Substitutions in a nanobody against a nuclear transport factor 2 family protein

The starting design was a nanobody (VHH) modelled against a nuclear transport factor 2 family protein from Propionibacteriales. It sat across a patch of helices and loops, reaching the target with its CDR2 and CDR3 loops and part of its framework. Each effect reported here reflects how a structure predictor rated the interface, so structures and outcomes alike were computed rather than measured.

Target sequence: MEAAVNKQAAINGYAAFSAMDPEAAMKDISDSILWVVGGNNLLTGEYVGKQAVGDLWMKIVEKGFKTTPREFIAEGDKVVVLCDTELDGELGQTADVLSYDAEGKLVRFDTFGDEAVLDRVFPI

Starting nanobody: QVQLQESGGGLVQPGGSLRLSCAASGTEVKRALMGWYRQAPGKERELVASIFRSGFIYYAESVEGRFTISRDNVKNTLYLQMNSLKPEDTAMYYCRDIQEGSWGQGTQVTVSS

Predicted complex (target, then binder):
């Protein structure tokens, strides 16, 4: 969709997640979502579809995950979100890359900057 | 201080049903992210089902269609209706206030063939 529309969808999604409203958080997420987790930890991998993403979200919420977006940068079909984070009491920062389709649905999510924290909190 | 007390476990044949209850105090089930976990012998606790403040419900794939989480906000009680029980559902079942972190003491469910 247009960059401004994608940006607003991202803003709404992060706000809903912070409010612990997963239905609203998934409103603009495609049924074919690919959510990618890096690092070398128990969560590392690809999560395809809303069920798998919900499974992932529950695991990080169980460890006190919080994310506060500082800036949304939209261009083309992508939105980059710069976030301050907390996980298992440890403060951190991420850059999240959100890719949208022509219908304005999120089809891919990549996070960068969290691998060391994830490896420590979810050790193999 | 949050306190959670589970009940309703027992021995049941495969295909049978049980209803678990979790009486809560020190937290309101209508305002919390509440969940049921289970722990089979030699395994880690795993999330089975949760219910969000909004009423949104999450199920682990292994129990979806067979288990139903619900709450009674007047009695401040969380429920897990477990139908079509299988031997692999045998575990200690725990109630949790997920964000606060408190656990109940657990109730044993045994499904014997």
């Amino acid at each position: 969709m247009e960059a401004a529309v994608n940006k607003q969808a991202a803003i709404n999604g992060y706000a809903a997640f912070s409010a612990m409203d997963p239905e609203a958080a998934m409103k603009d997420i495609s049924d074919s979502i690919l959510w990618v987790v890096g690092g070398n930890n128990l969560l590392t991998g690809e999560y395809v579809g809303k069920q798998a993403v919900g499974d992932l979200w529950m695991k990080i919420v169980e460890k006190g995950f919080k994310t506060t977006p500082r800036e949304f940068i939209a261009e083309g079909d992508k939105v980059v979100v710069l976030c301050d984070t907390e996980l298992d009491g440890e403060l951190g920062q991420t850059a999240d890359v959100l890719s949208y389709d022509a219908e304005g649905k999120l089809v891919r999510f990549d996070t960068f900057g969290d691998e060391a924290v994830l490896d420590r909190v979810f050790p193999i | 201080q949050v306190q959670l007390q589970e009940s309703g476990g027992g021995l049941v044949q495969p295909g049978g049903s049980l209803r678990l209850s979790c009486a809560a105090s020190g937290t309101e089930v209508k305002r919390a992210l509440m969940g049921w976990y289970r722990q089979a012998p030699g395994k880690e606790r795993e999330l089975v089902a949760s219910i969000f403040r909004s009423g949104f419900i999450y199920y682990a794939e292994s129990v979806e269609g067979r288990f139903t989480i619900s709450r009674d906000n007047v009695k401040n009680t969380l429920y897990l209706q477990m139908n079509s029980l299988k031997p692999e559902d045998t575990a200690m079942y725990y109630c949790r206030d997920i964000q606060e972190g408190s656990w109940g003491q657990g109730t044993q469910v045994t499904v014997s063939s």

Residues are numbered sequentially along each chain, with no antibody numbering scheme. In CDR2, the nanobody's F52 lay against the target's M20, P22 and M58, while F56 covered target P22 and E23. Nanobody Y58 rested on target G54, D55 and M58 and formed a hydrogen bond to D55. Its neighbour Y59 made a backbone hydrogen bond to target Q51.

The other focus was the target's E62, which formed a hydrogen bond with framework Y37, made a salt bridge with CDR3 residue R96 and lay against I98 of the same loop. Nanobody L47 leaned on target M58, and nanobody Q99 on target M20. Every substitution below was made in the nanobody, and each trial was built on and compared with the best design so far.

Trial 1. F52->L together with Y58->R was predicted to be strongly deleterious. The variant had no reliable placement on the target, so its new contacts were unknown. Leucine kept position 52 hydrophobic but lacked the flat ring that had met target M20, P22 and M58, and arginine replaced another ring with a flexible, charged chain. Either loss could have been responsible, and neither substitution was kept.

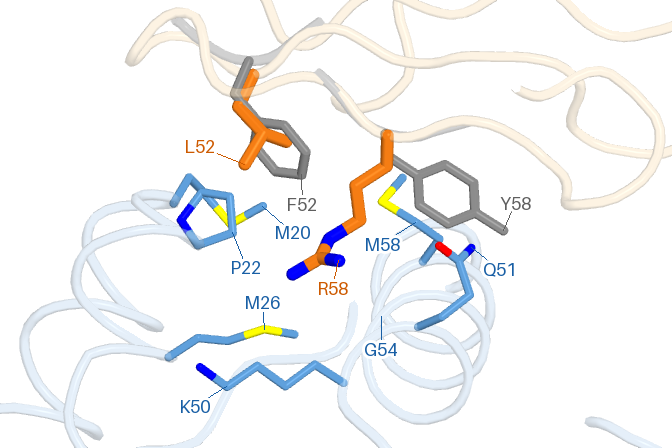
F52->L and Y58->R are overlaid on the earlier pose, with old side chains in gray, new ones in orange and target residues, including M20, P22 and M58, in blue. Throughout, dashed lines are the polar contacts of just the one model drawn; only those that persist from model to model count as bonds in the text.

Trial 2. The pair L33->I and S54->G was expected to hurt badly and was dropped. L33, in CDR1, had only grazed target M20, M58 and V61, and S54 had just reached target D21, yet the variant could not be positioned with confidence. Such light contacts did not explain the result, though isoleucine's branching or glycine's flexibility may have disturbed the loops.

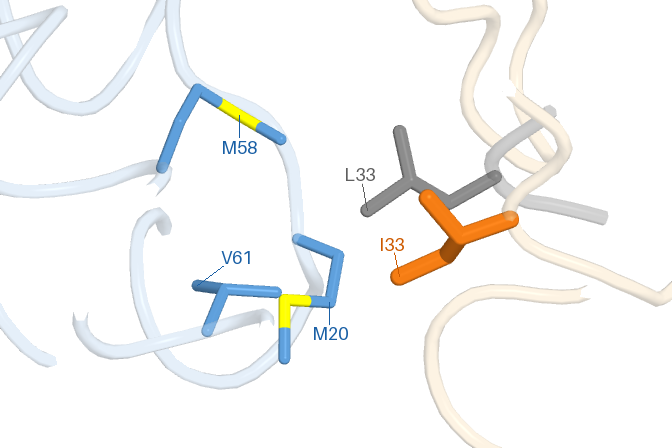
L33->I is shown beside target M20, M58 and V61.

Trial 3. Combining S54->L with Y58->R was predicted to be highly deleterious, leaving the starting design in place. No dependable pose emerged. Arginine might seem a natural partner for the target's acidic D55, but it would probably replace tyrosine's packing against target G54 and M58 poorly. The bulkier leucine near target D21 could also have contributed.

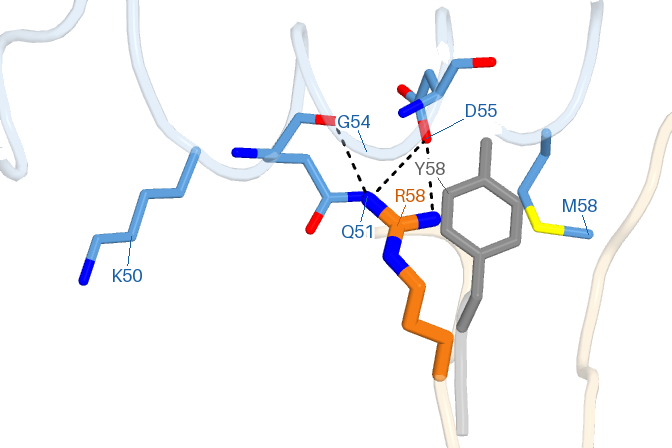
Y58->R appears with target residues including G54, D55 and M58.

Trial 4. S50->F and F56->V were expected to hurt a great deal, and both were discarded. The small S50 had sat just within reach of target M58, where a phenyl ring may not have fitted. Valine, meanwhile, offered much less surface than F56 to cover target P22 and E23. With no trustworthy pose, both crowding and lost packing remained possible.

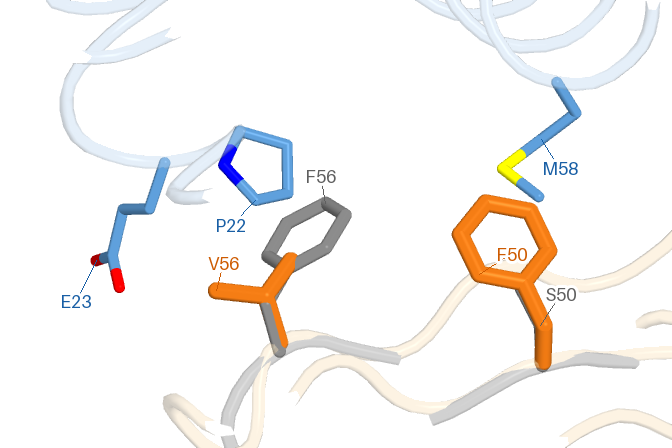
S50->F and F56->V are superimposed on the earlier pose near target P22, E23 and M58.

Trial 5. On its own, S50->R was predicted to be severely deleterious and was rejected. Serine had only brushed target M58, but with arginine the nanobody no longer had a clear position. Since there was little contact to lose, the likelier cause was the long, charged side chain introduced beside a hydrophobic part of the target.

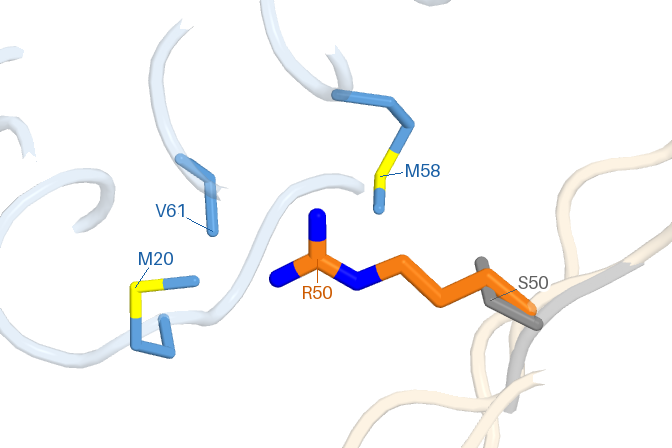
S50->R is laid onto the earlier pose with target M20, M58 and V61.

Trial 6. Making F52->N alongside R96->K was expected to hurt substantially, so neither went forward. The resulting pose was uncertain. Asparagine put a small polar amide where phenylalanine had met the target's methionines and P22. Lysine preserved the charge that had paired with target E62, though not arginine's hydrogen-bonding geometry. The first change was chemically more drastic, but the trial did not separate them.

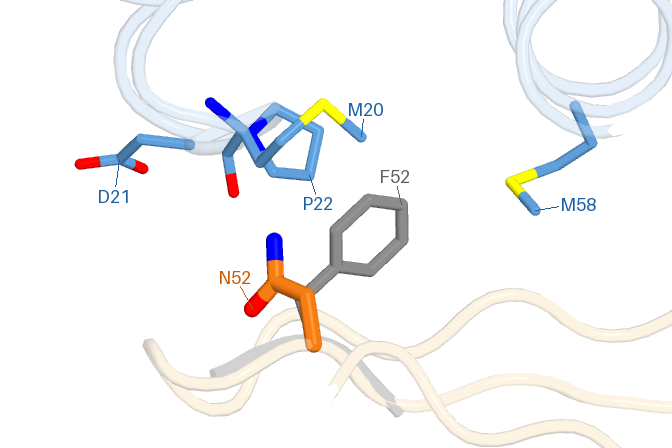
F52->N is set on the earlier pose among target M20, D21, P22 and M58.

Trial 7. F56->L with Y58->D was predicted to be very deleterious and was set aside. The rings that had covered target P22, E23, G54, D55 and M58 were gone, and no convincing arrangement remained. Aspartate also brought a negative charge close to the target's D55, so repulsion may have added to the loss of packing.

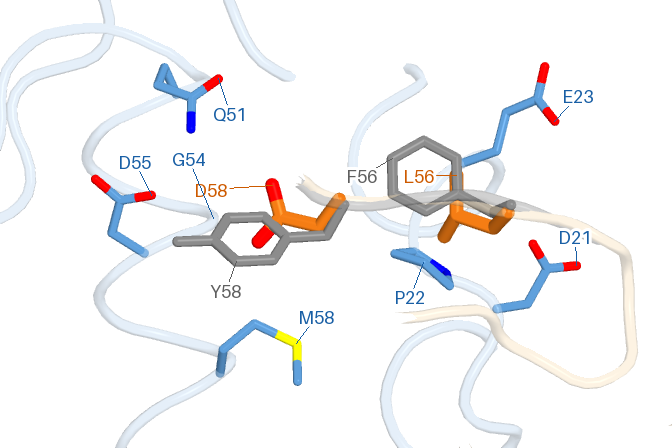
F56->L and Y58->D are overlaid on the earlier pose near target P22, E23, D55 and M58.

Trial 8. Together, F52->I and I98->M were expected to hurt sharply and were not retained. Both positions stayed hydrophobic, yet the variant lacked a reliable pose. Shape may therefore have mattered, either where F52 fitted against target M20, P22 and M58 or where I98 met target E62.

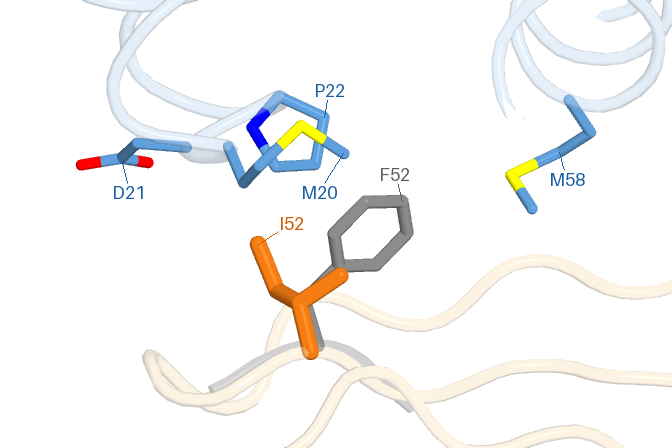
F52->I is placed on the earlier pose beside target M20, D21, P22 and M58.

Trial 9. The substitutions F52->A and F56->K were predicted to be strongly deleterious, and the starting design remained the best design so far. Both phenylalanines had touched target P22, and aromatic faces generally pack well against proline. The new contacts could not be established, but any attraction between lysine and target E23 apparently fell short of replacing the rings.

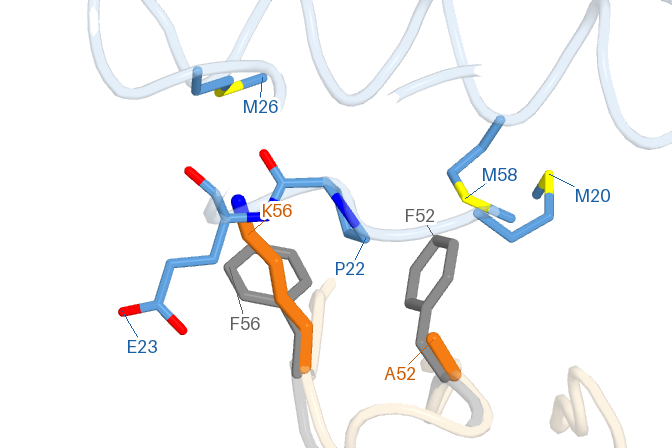
F52->A and F56->K are superimposed on the earlier pose with target M20, P22, E23 and M58.

Trial 10. Y58->S alone was expected to hurt greatly and was dropped. The complex could no longer be modelled with confidence. Serine retained a hydroxyl, but was probably too short to deliver it to target D55 or to cover target G54 and M58. This trial isolated position 58 and suggested that tyrosine's ring and reach were important.

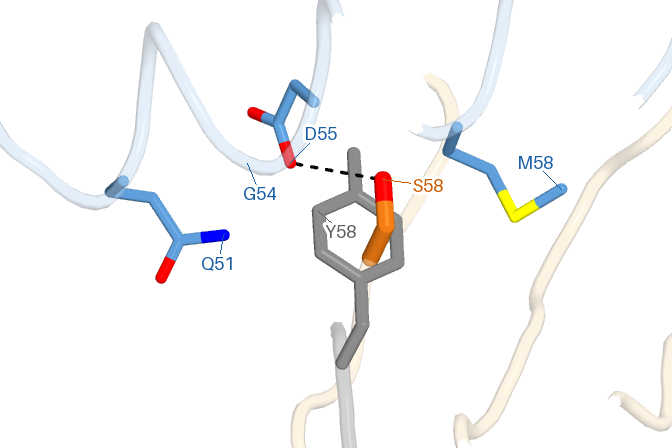
Y58->S is shown with target Q51, G54, D55 and M58.

Trial 11. R53->P was predicted to be beneficial, and the variant became the best design so far. Arginine had made no consistent contact with the target, and proline only grazed target M20. Elsewhere, nanobody L33 now packed against target M20, and nanobody L47 against target E62. Proline restricts the backbone, so it may have held CDR2 in a shape that seated the surrounding residues better.

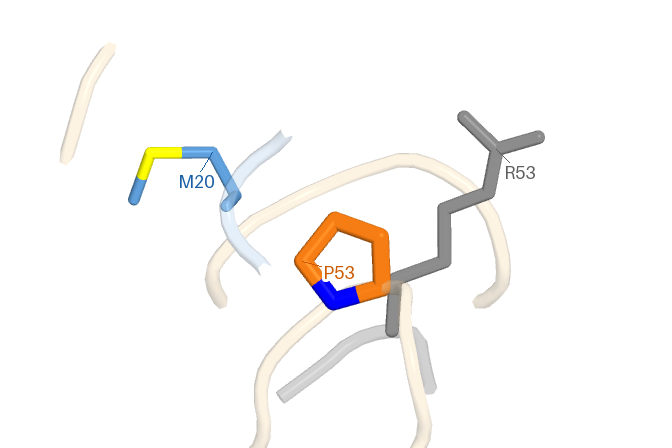
R53->P appears next to target M20.

Trial 12. S54->T plus G101->Q was expected to help, and both were carried forward with P53. Serine had lightly touched target M20, D21 and P22, whereas threonine, with its extra methyl group, settled against D21. In CDR3, glutamine just reached target K63 and G64, where glycine had made no lasting contact. Nanobody R96 also gained a hydrogen bond to the backbone of target E62. Either substitution, or both, could have supplied the benefit.

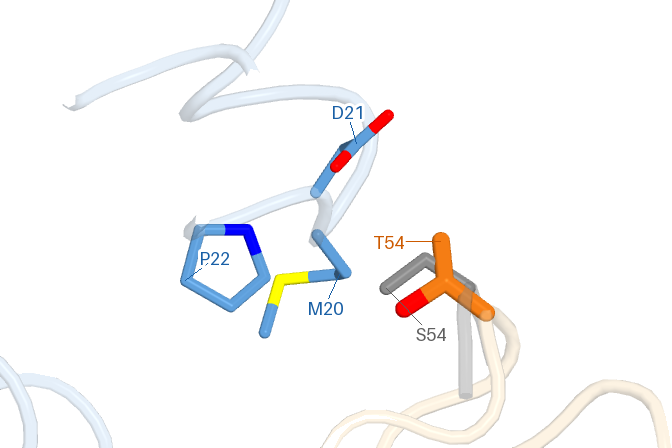
S54->T is shown beside target M20, D21 and P22.

Trial 13. Pairing L33->S with T54->A was predicted to be highly deleterious, and the pair was discarded. Both substitutions shortened side chains that had been resting on the target, L33 on M20 and T54 on D21. No well-defined pose remained, plausibly because the nanobody had lost some of its fit against this target loop.

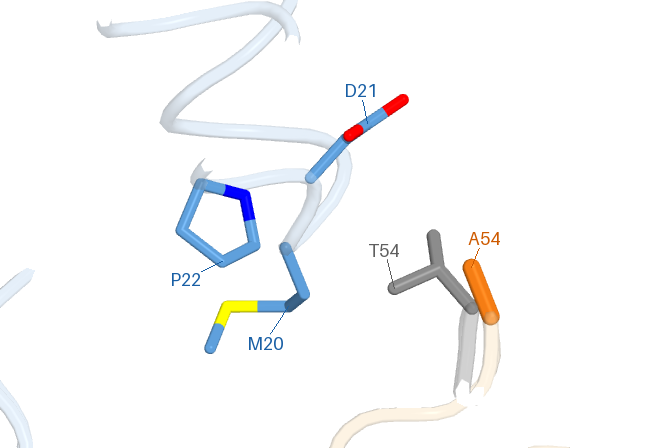
T54->A is laid onto the earlier pose near target M20, D21 and P22.

Trial 14. S50->N and P53->F were expected to hurt severely and were not kept. In the best design so far, P53 lay against target M20, while S50 still only skimmed target M58. The variant's placement was unresolved. Phenylalanine added bulk and removed proline's backbone constraint, and asparagine enlarged position 50, so either could have upset the fit.

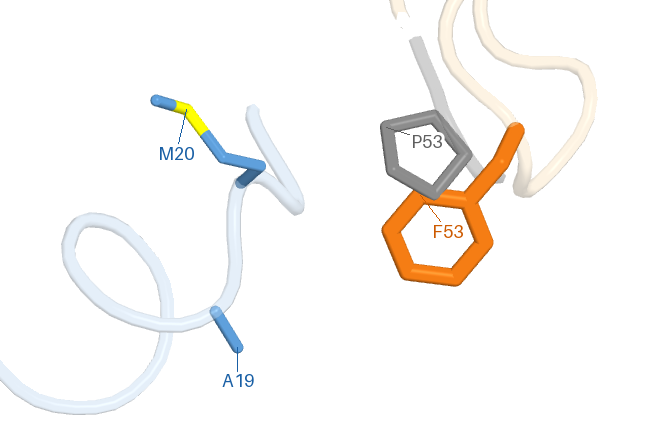
P53->F appears with target A19 and M20.

Trial 15. Introducing F52->W with I98->H was predicted to be strongly deleterious, so the best design so far stood. No credible pose was found. Tryptophan was aromatic but may have been too large for the space among target M20, P22 and M58. Histidine put a polar ring where I98 had by then come to rest on the target's hydrophobic V61.

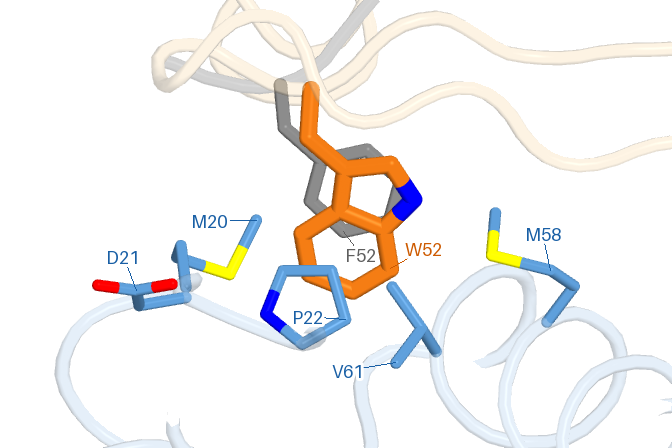
F52->W is shown among target M20, D21, P22, M58 and V61.

Trial 16. A32->T combined with I57->L was expected to help, and both joined the best design so far. Neither position made steady contact with the target before or after, and nanobody L33 actually lost its packing against target M20. The contacts did not explain the gain, although an indirect effect on the shape of CDR1 or CDR2 was possible.

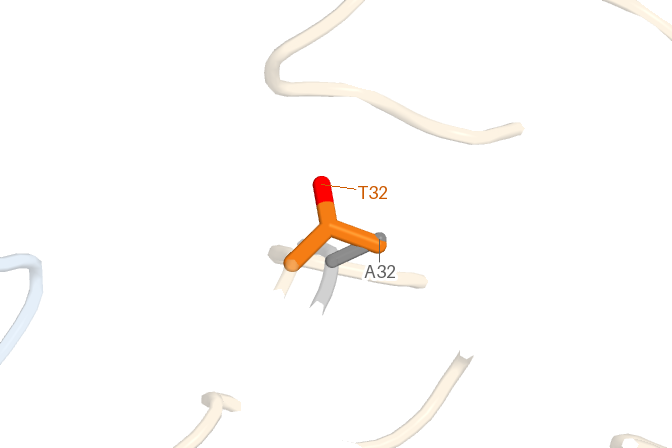
A32->T is shown with no target residue close enough to be drawn.

Trial 17. P53->M with I98->L was predicted to be deleterious and was not adopted. Methionine still lay against target M20, as proline had, while leucine met target E62 in place of isoleucine's contact with V61. The cost may have come from a less constrained CDR2 backbone, from giving up a hydrophobic partner at position 98, or from both.

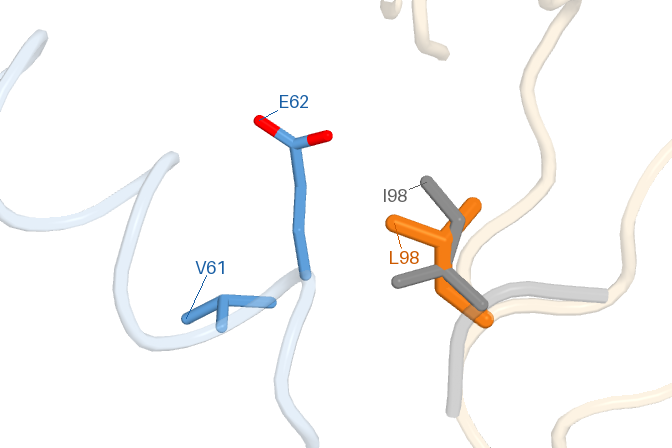
I98->L appears beside target V61 and E62.

The best design overall came from trial 16 and carried A32->T, R53->P, S54->T, I57->L and G101->Q. Together these were predicted to be strongly beneficial relative to the start, and the interface was modelled with confidence.

Final nanobody: QVQLQESGGGLVQPGGSLRLSCAASGTEVKRTLMGWYRQAPGKERELVASIFPTGFLYYAESVEGRFTISRDNVKNTLYLQMNSLKPEDTAMYYCRDIQEQSWGQGTQVTVSS

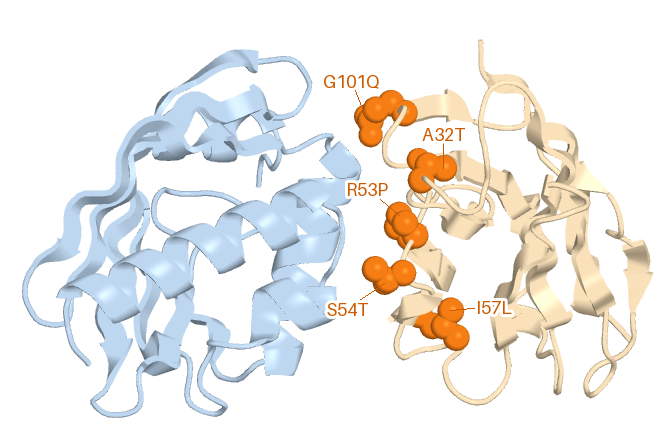
The whole final complex is shown with the target in pale blue, the nanobody in pale orange and the side chains that differ from the start as orange spheres.

Against this target, the predictions favored an aromatic CDR2 over the methionine and proline patch. Nanobody F52 covered target M20, P22 and M58, F56 covered target P22 and E23, and Y58 combined packing on target M58 with a hydrogen bond to D55. The evidence was most direct for Y58, since F52 and F56 were only changed alongside other residues. Between these rings, the preferred design had a rigid proline at 53 against target M20 and a compact threonine at 54 against target D21.

Around the target's E62, the favored arrangement used hydrogen bonds from nanobody Y37 and R96, the latter to the backbone, with packing from L47. Nanobody I98 supplied a branched hydrophobic partner for target V61, and Q99 lay against target M20. Y37, L47 and Q99 were never varied, so their roles rested on the modelled contacts alone. Overall, the predictions favored keeping nanobody position 50 small, avoiding short or charged replacements for Y58, and treating even conservative changes at 52, 56 and 98 with caution.